Interviewer: The target is a ubiquitin-specific protease family C19-related protein from Brassicaceae, or possibly one domain of it: MWNGDGTVEVNGFRVFYSEVDCVRRIFEKHPETATNIRPKNQMVKNAYMNNLLDLIDIICLAPQELTEEEIRNAENTLLELVEVGFKLDWLKNRLEELCVKKKKMEARGARMRELDGMIVEQRRVLWALETELKNEENEAVSDSARLGFDDVV

The starting design is a 92-residue minibinder: SYTEEEIEGMNKEEAIKAIREQFEVLEKQAEKIKNLEEYLALLALIGYLKRKFRRIKSNPSELTRENLKKLLRELVDLAKNPDKYIQAFLAS

Predicted starting complex, target first:
Amino acid sequence: MWNGDGTVEVNGFRVFYSEVDCVRRIFEKHPETATNIRPKNQMVKNAYMNNLLDLIDIICLAPQELTEEEIRNAENTLLELVEVGFKLDWLKNRLEELCVKKKKMEARGARMRELDGMIVEQRRVLWALETELKNEENEAVSDSARLGFDDVV
Amino acid sequence: SYTEEEIEGMNKEEAIKAIREQFEVLEKQAEKIKNLEEYLALLALIGYLKRKFRRIKSNPSELTRENLKKLLRELVDLAKNPDKYIQAFLAS
């Protein structure tokens, strides 16, 4: 908890100890991220940092784990962060990659369902043809059967 | 709220459900706070615990009864004593 976990300042943000390494690595790799943000109040800044960490967690999910609504919400959160001055082109690129991947997966899934439906229909047609052939075979046997004396007389 | 005996007896599914319920309770408590700093403090605490929950669920080695019950205890305690934890956070 916060009393047991504590907080420390990283790049002007109050950060829980268990998240310090994550936040430090964000600023190490993307030092431009928060160099010109408008909020100055520490608690407001912390609220936006929490939103950024939440957004990163969402973008780390696999495409099939996210709904279109969740992706739309992530896009809106990203826009809000950019509006207050965060430089997040690096994260926007990742979100775009996720969206492309999800569209590809949905298209693949749709094609797979289409192919499965076609296979089911072809199997039904095949079964019907096999049944018709079997019926013709049975009739041929019946038609070629010899008549007994009682059948003639 | 949950007693310690109730929490100790929970399986994973029950603990997950109870955790979700506690987040709803905390969010409703936050809506009633009029002081901006106290409001933002509680939101920070809720957000931190939500990220802990998400990370437990995302990691199969962490998705255990023990970790879920530990998180639930933190949530229940926060919900019972919000002013205590809000003031501790603001003082940090």

Where do they meet?

Designer: The binder's third helix lies across a hydrophobic patch, formed by target W2, F16 and M43, and an acidic one, formed by target E19, D54 and D57. Its fourth and fifth helices reach the target's N-terminal loop. All structures and effects on binding here are computed predictions rather than measurements.

Interviewer: What does A41V do in the binder's third helix?

Designer: It is computed to be neutral. Alanine and valine both only graze target M43, so the extra bulk seems to find little use. The starting design stays.

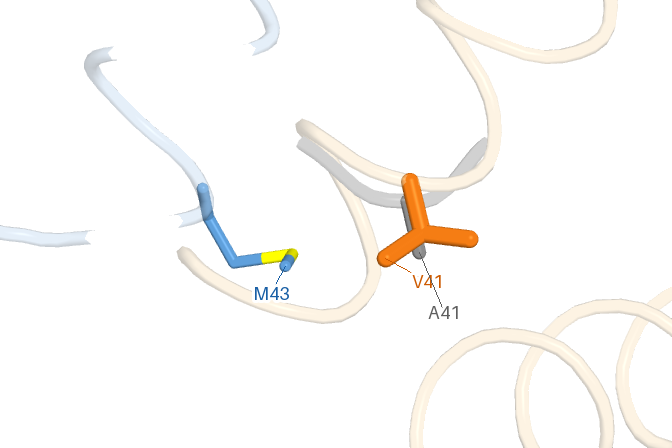
A41V beside target M43, with the old side chain gray, the new one orange and target residues blue. Throughout, dashed lines are the polar contacts of just the one model drawn; the text follows the consensus of the predictions, so the two can differ.

Interviewer: And F89Y, in the fifth helix?

Designer: This mutation is computed to be favorable, giving the best design so far. Phenylalanine rests against target F16 and M43. Tyrosine keeps both and also reaches T7 and R14 on the target's strands, although binder E74 loses touch with target M1. A ring with a polar tip plausibly suits this border between hydrophobic and polar surface.

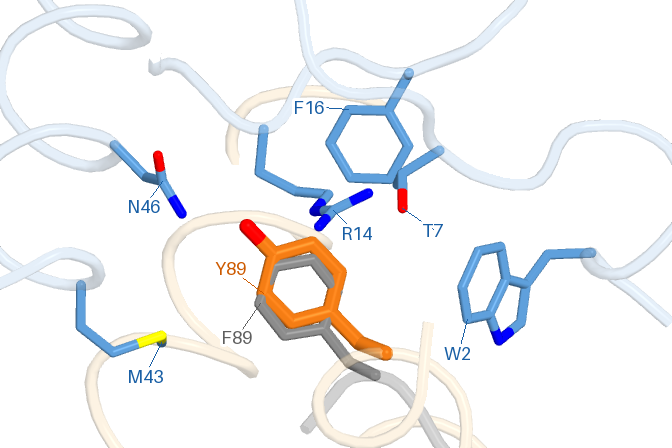
F89Y among target T7, R14, F16 and M43.

Interviewer: What about D77W together with Y85V?

Designer: The pair is computed to make no real difference and is not kept. In the fourth helix, tryptophan covers target M1 and W2, where aspartate only brushed M1. In the fifth, valine retains tyrosine's contact with W2 but gives up M1. Gain and loss may cancel.

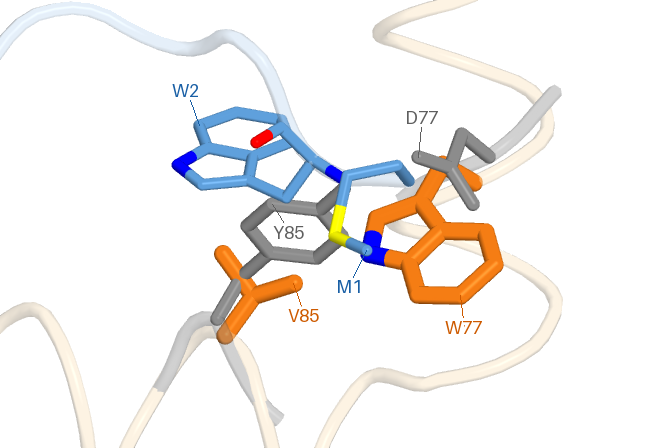
D77W and Y85V beside target M1 and W2.

Interviewer: How does L45I fare, in the third helix?

Designer: It comes out neutral in the predictions, so leucine stays. Leucine touches target W2 and F16, while isoleucine, which branches closer to the backbone, reaches only W2. Binder E37 meanwhile settles against target M43, perhaps compensating.

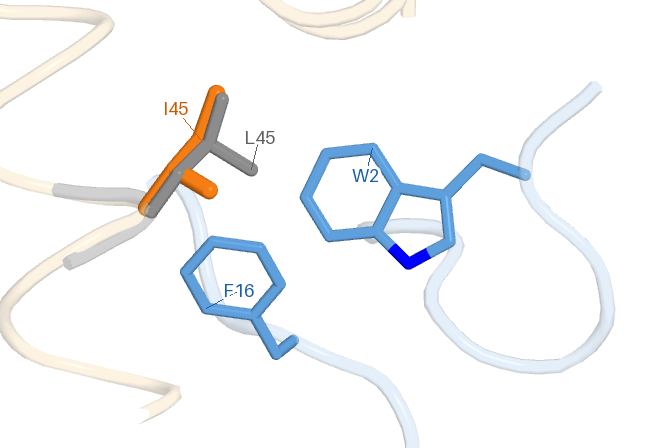
L45I near target W2 and F16.

Interviewer: And the same swap nearby, L40I?

Designer: The computed effect is negligible, and it is not carried forward. Either side chain lies against target M43, suggesting that both hydrophobic shapes fit. Elsewhere, binder E37 gains contact with that methionine as binder Y89 loses it.

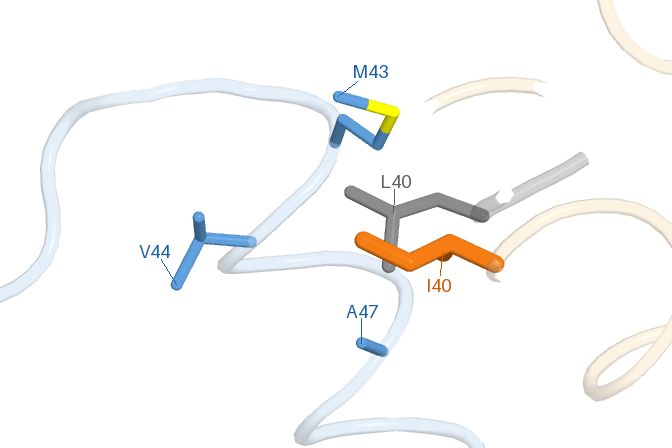
L40I beside target M43, V44 and A47.

Interviewer: What happens when E74K reverses a charge in the fourth helix?

Designer: The reversal is computed to be favorable and joins F89Y in the best design so far. Glutamate has no lasting target contact, whereas lysine lies along target W2 and forms a salt bridge with target D5. Its hydrocarbon stem and positive tip appear well matched to an aromatic ring beside an acid. The gain comes even though binder Y48 loses its hydrogen bonds to target D5 and S18.

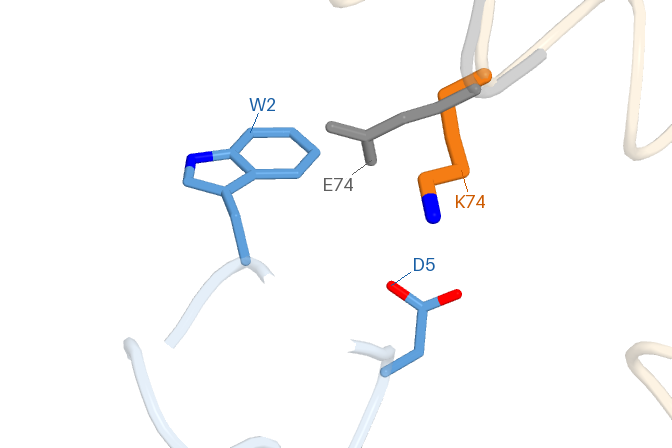
E74K with target W2 and D5.

Interviewer: What does R51A do, back in the third helix?

Designer: It is computed to be strongly unfavorable, and arginine stays. Arginine forms salt bridges with target E19 and D54, hydrogen-bonds to target N50, including its backbone, and leans on L53 and D57. A methyl group cannot supply those polar interactions, which probably explains the drop. The variant cannot be placed reliably on the target, so its own contacts are unknown.

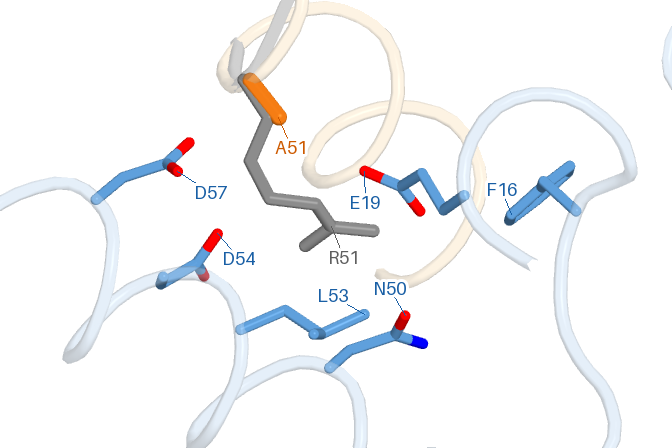
R51A, laid onto the earlier design's pose, with target E19, N50, L53, D54 and D57.

Interviewer: How about Y48R with R54Y, on that same helix?

Designer: Together they are computed to be unfavorable, and both are dropped. Binder R48 keeps tyrosine's contact with target F16 and makes a salt bridge with target D5, but binder K74 loses its own bridge to D5. Binder Y54 touches target D57, I58 and L61, giving up arginine's salt bridge to D57. Competition for D5 or the lost charge pair could be responsible, but neither mutation is seen alone.

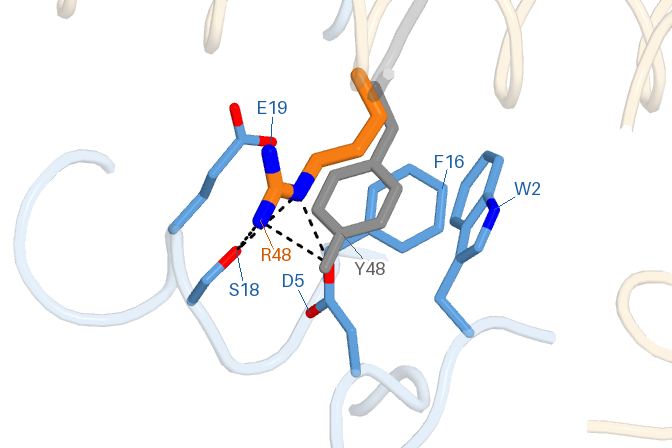
Y48R among target D5, F16, S18 and E19.

Interviewer: And E37N with A44I, also in the third helix?

Designer: This variant is computed to be favorable, so both mutations enter the best design so far. Asparagine sits against target M43, which glutamate only skimmed. Alanine touches just target F16, while isoleucine extends to N46, A47 and N50 on the target's helix. Binder L40 also gains target V44, and binder L49 gains target W2. Filling spare room at position 44 is a plausible cause, though the credit belongs to the pair.

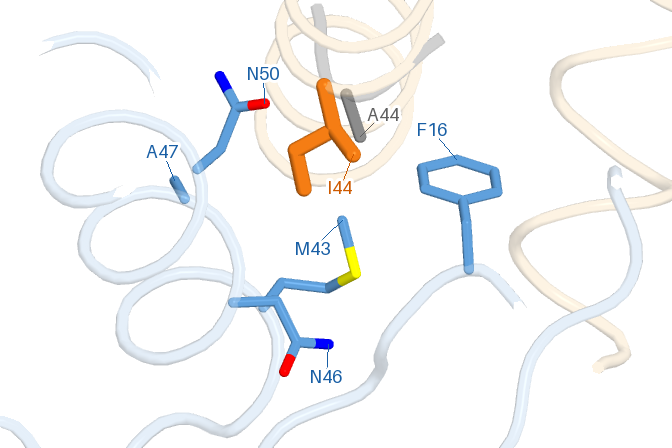
A44I with target F16, N46, A47 and N50.

Interviewer: What if A41G removes a side chain?

Designer: The prediction is essentially unchanged, and alanine remains. Glycine, like alanine and valine, hardly reaches target M43, so this position seems peripheral to the interface.

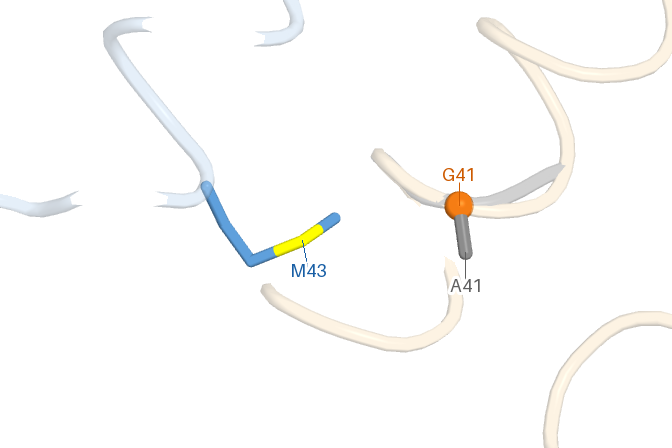
A41G beside target M43.

Interviewer: How does R51V compare with the best design so far?

Designer: Valine is computed to be highly unfavorable and is rejected. It touches target D54, but the salt bridges to target E19 and D54 and the hydrogen bonds to N50 disappear. Binder Y48 also loses contact with E19. Taken with the alanine variant, this suggests that the acidic patch needs reach and positive charge, which a short hydrophobic group lacks.

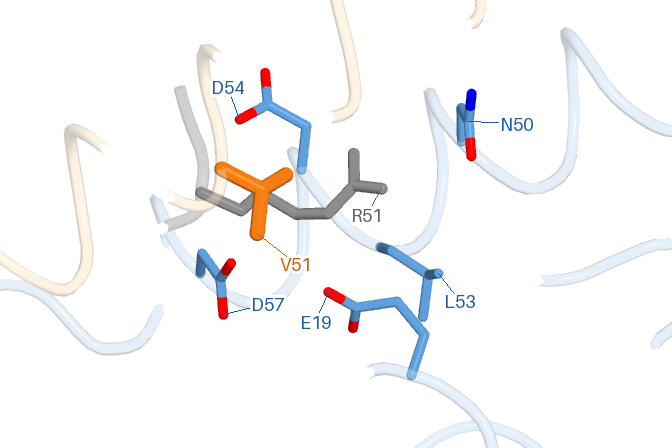
R51V facing target E19, N50, L53, D54 and D57.

Interviewer: What about N37L?

Designer: That is computed to be neutral, so asparagine is retained. Both residues rest on target M43, and the more hydrophobic leucine brings no evident advantage. Farther away, binder Y85 loses a hydrogen bond to target W2.

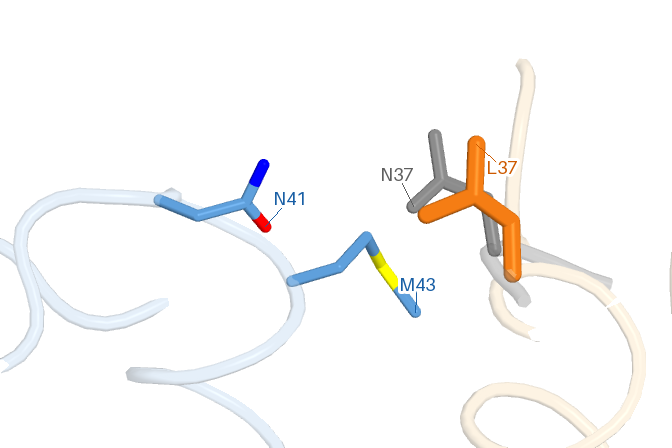
N37L near target N41 and M43.

Interviewer: And K52N in the third helix, with S92Y at the binder's C-terminus?

Designer: No appreciable change is computed, and neither is kept. Asparagine gives up lysine's salt bridge to target D5 and only brushes target S18. Tyrosine trades serine's hydrogen bond to target T7 for contact with target R14. The lost bridge may be dispensable because binder K74 also pairs with D5.

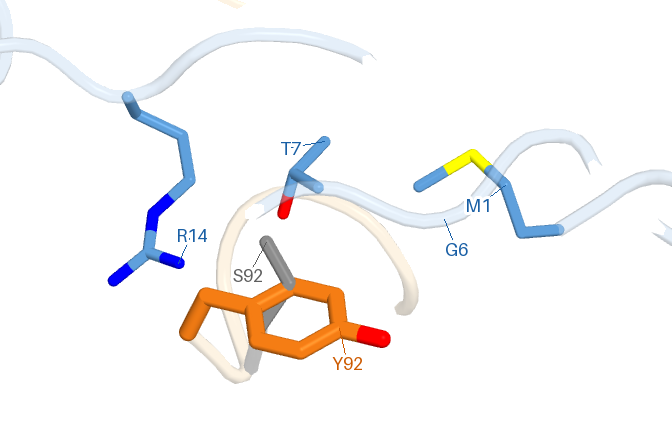
S92Y near target T7 and R14.

Interviewer: What comes of combining L49A and A88I?

Designer: The combination is computed to be neutral and is set aside. In the third helix, alanine still reaches target W2, as leucine does. In the fifth, isoleucine loses alanine's contact with target M1 and finds no stable replacement. Target D54 also switches its salt bridge from binder R51 to binder R54, so neighboring arginines may partly share that job.

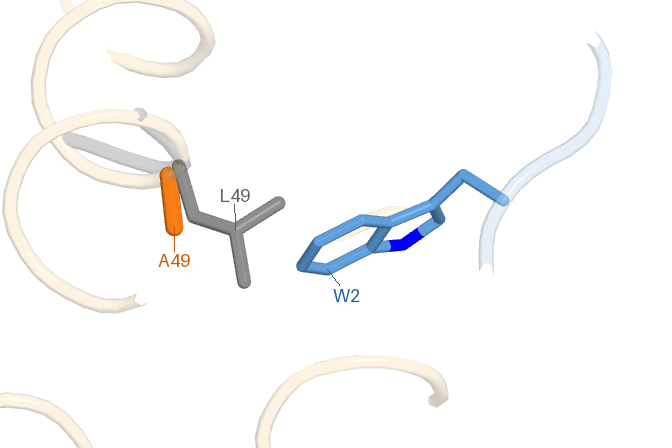
L49A beside target W2.

Interviewer: And Y48F with S92T?

Designer: They are computed to be about level with the best design so far, which stays as it is. Phenylalanine keeps the ring against target F16 and E19 but loses tyrosine's hydrogen bonds to target D5 and S18. Threonine preserves the hydrogen bond to target T7 and adds contact with target R14. The ring at 48 may matter more than its hydroxyl, unless threonine masks a loss.

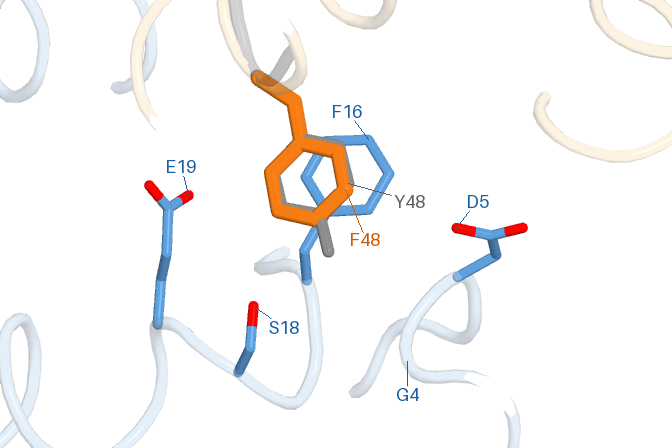
Y48F among target D5, F16, S18 and E19.

Interviewer: Which design is best overall?

Designer: The one carrying E37N, A44I, E74K and F89Y. It is computed to be far more favorable than the start, and its interface is predicted with confidence.

Its sequence is: SYTEEEIEGMNKEEAIKAIREQFEVLEKQAEKIKNLNEYLALLILIGYLKRKFRRIKSNPSELTRENLKKLLRKLVDLAKNPDKYIQAYLAS

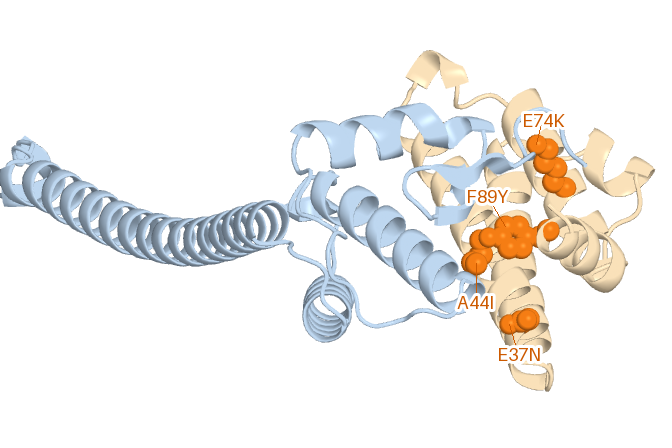
The whole final complex, with the target pale blue, the binder pale orange and the side chains that differ from the start as orange spheres.

Interviewer: So what does this target want from a binder?

Designer: The predictions favor long, positive side chains facing its acids. The clearest is binder R51, which engages target E19, N50 and D54, with binder R54 and R55 making salt bridges alongside. Lysine at 74 suits target W2 and D5.

Around target F16 and M43, they favor tyrosine at binder position 89 and, as a pair, isoleucine at 44 with asparagine at 37. Leucine and isoleucine serve about equally at 40 and 45, and either tyrosine or phenylalanine appears to fit at 48. Changing size at 41, or placing leucine at 37, makes little computed difference.

The changes to avoid are short hydrophobic residues at binder position 51, above all, and the combination of arginine at 48 with tyrosine at 54. The predictions favor fuller packing on the hydrophobic patch while the arginines facing the acidic patch stay in place.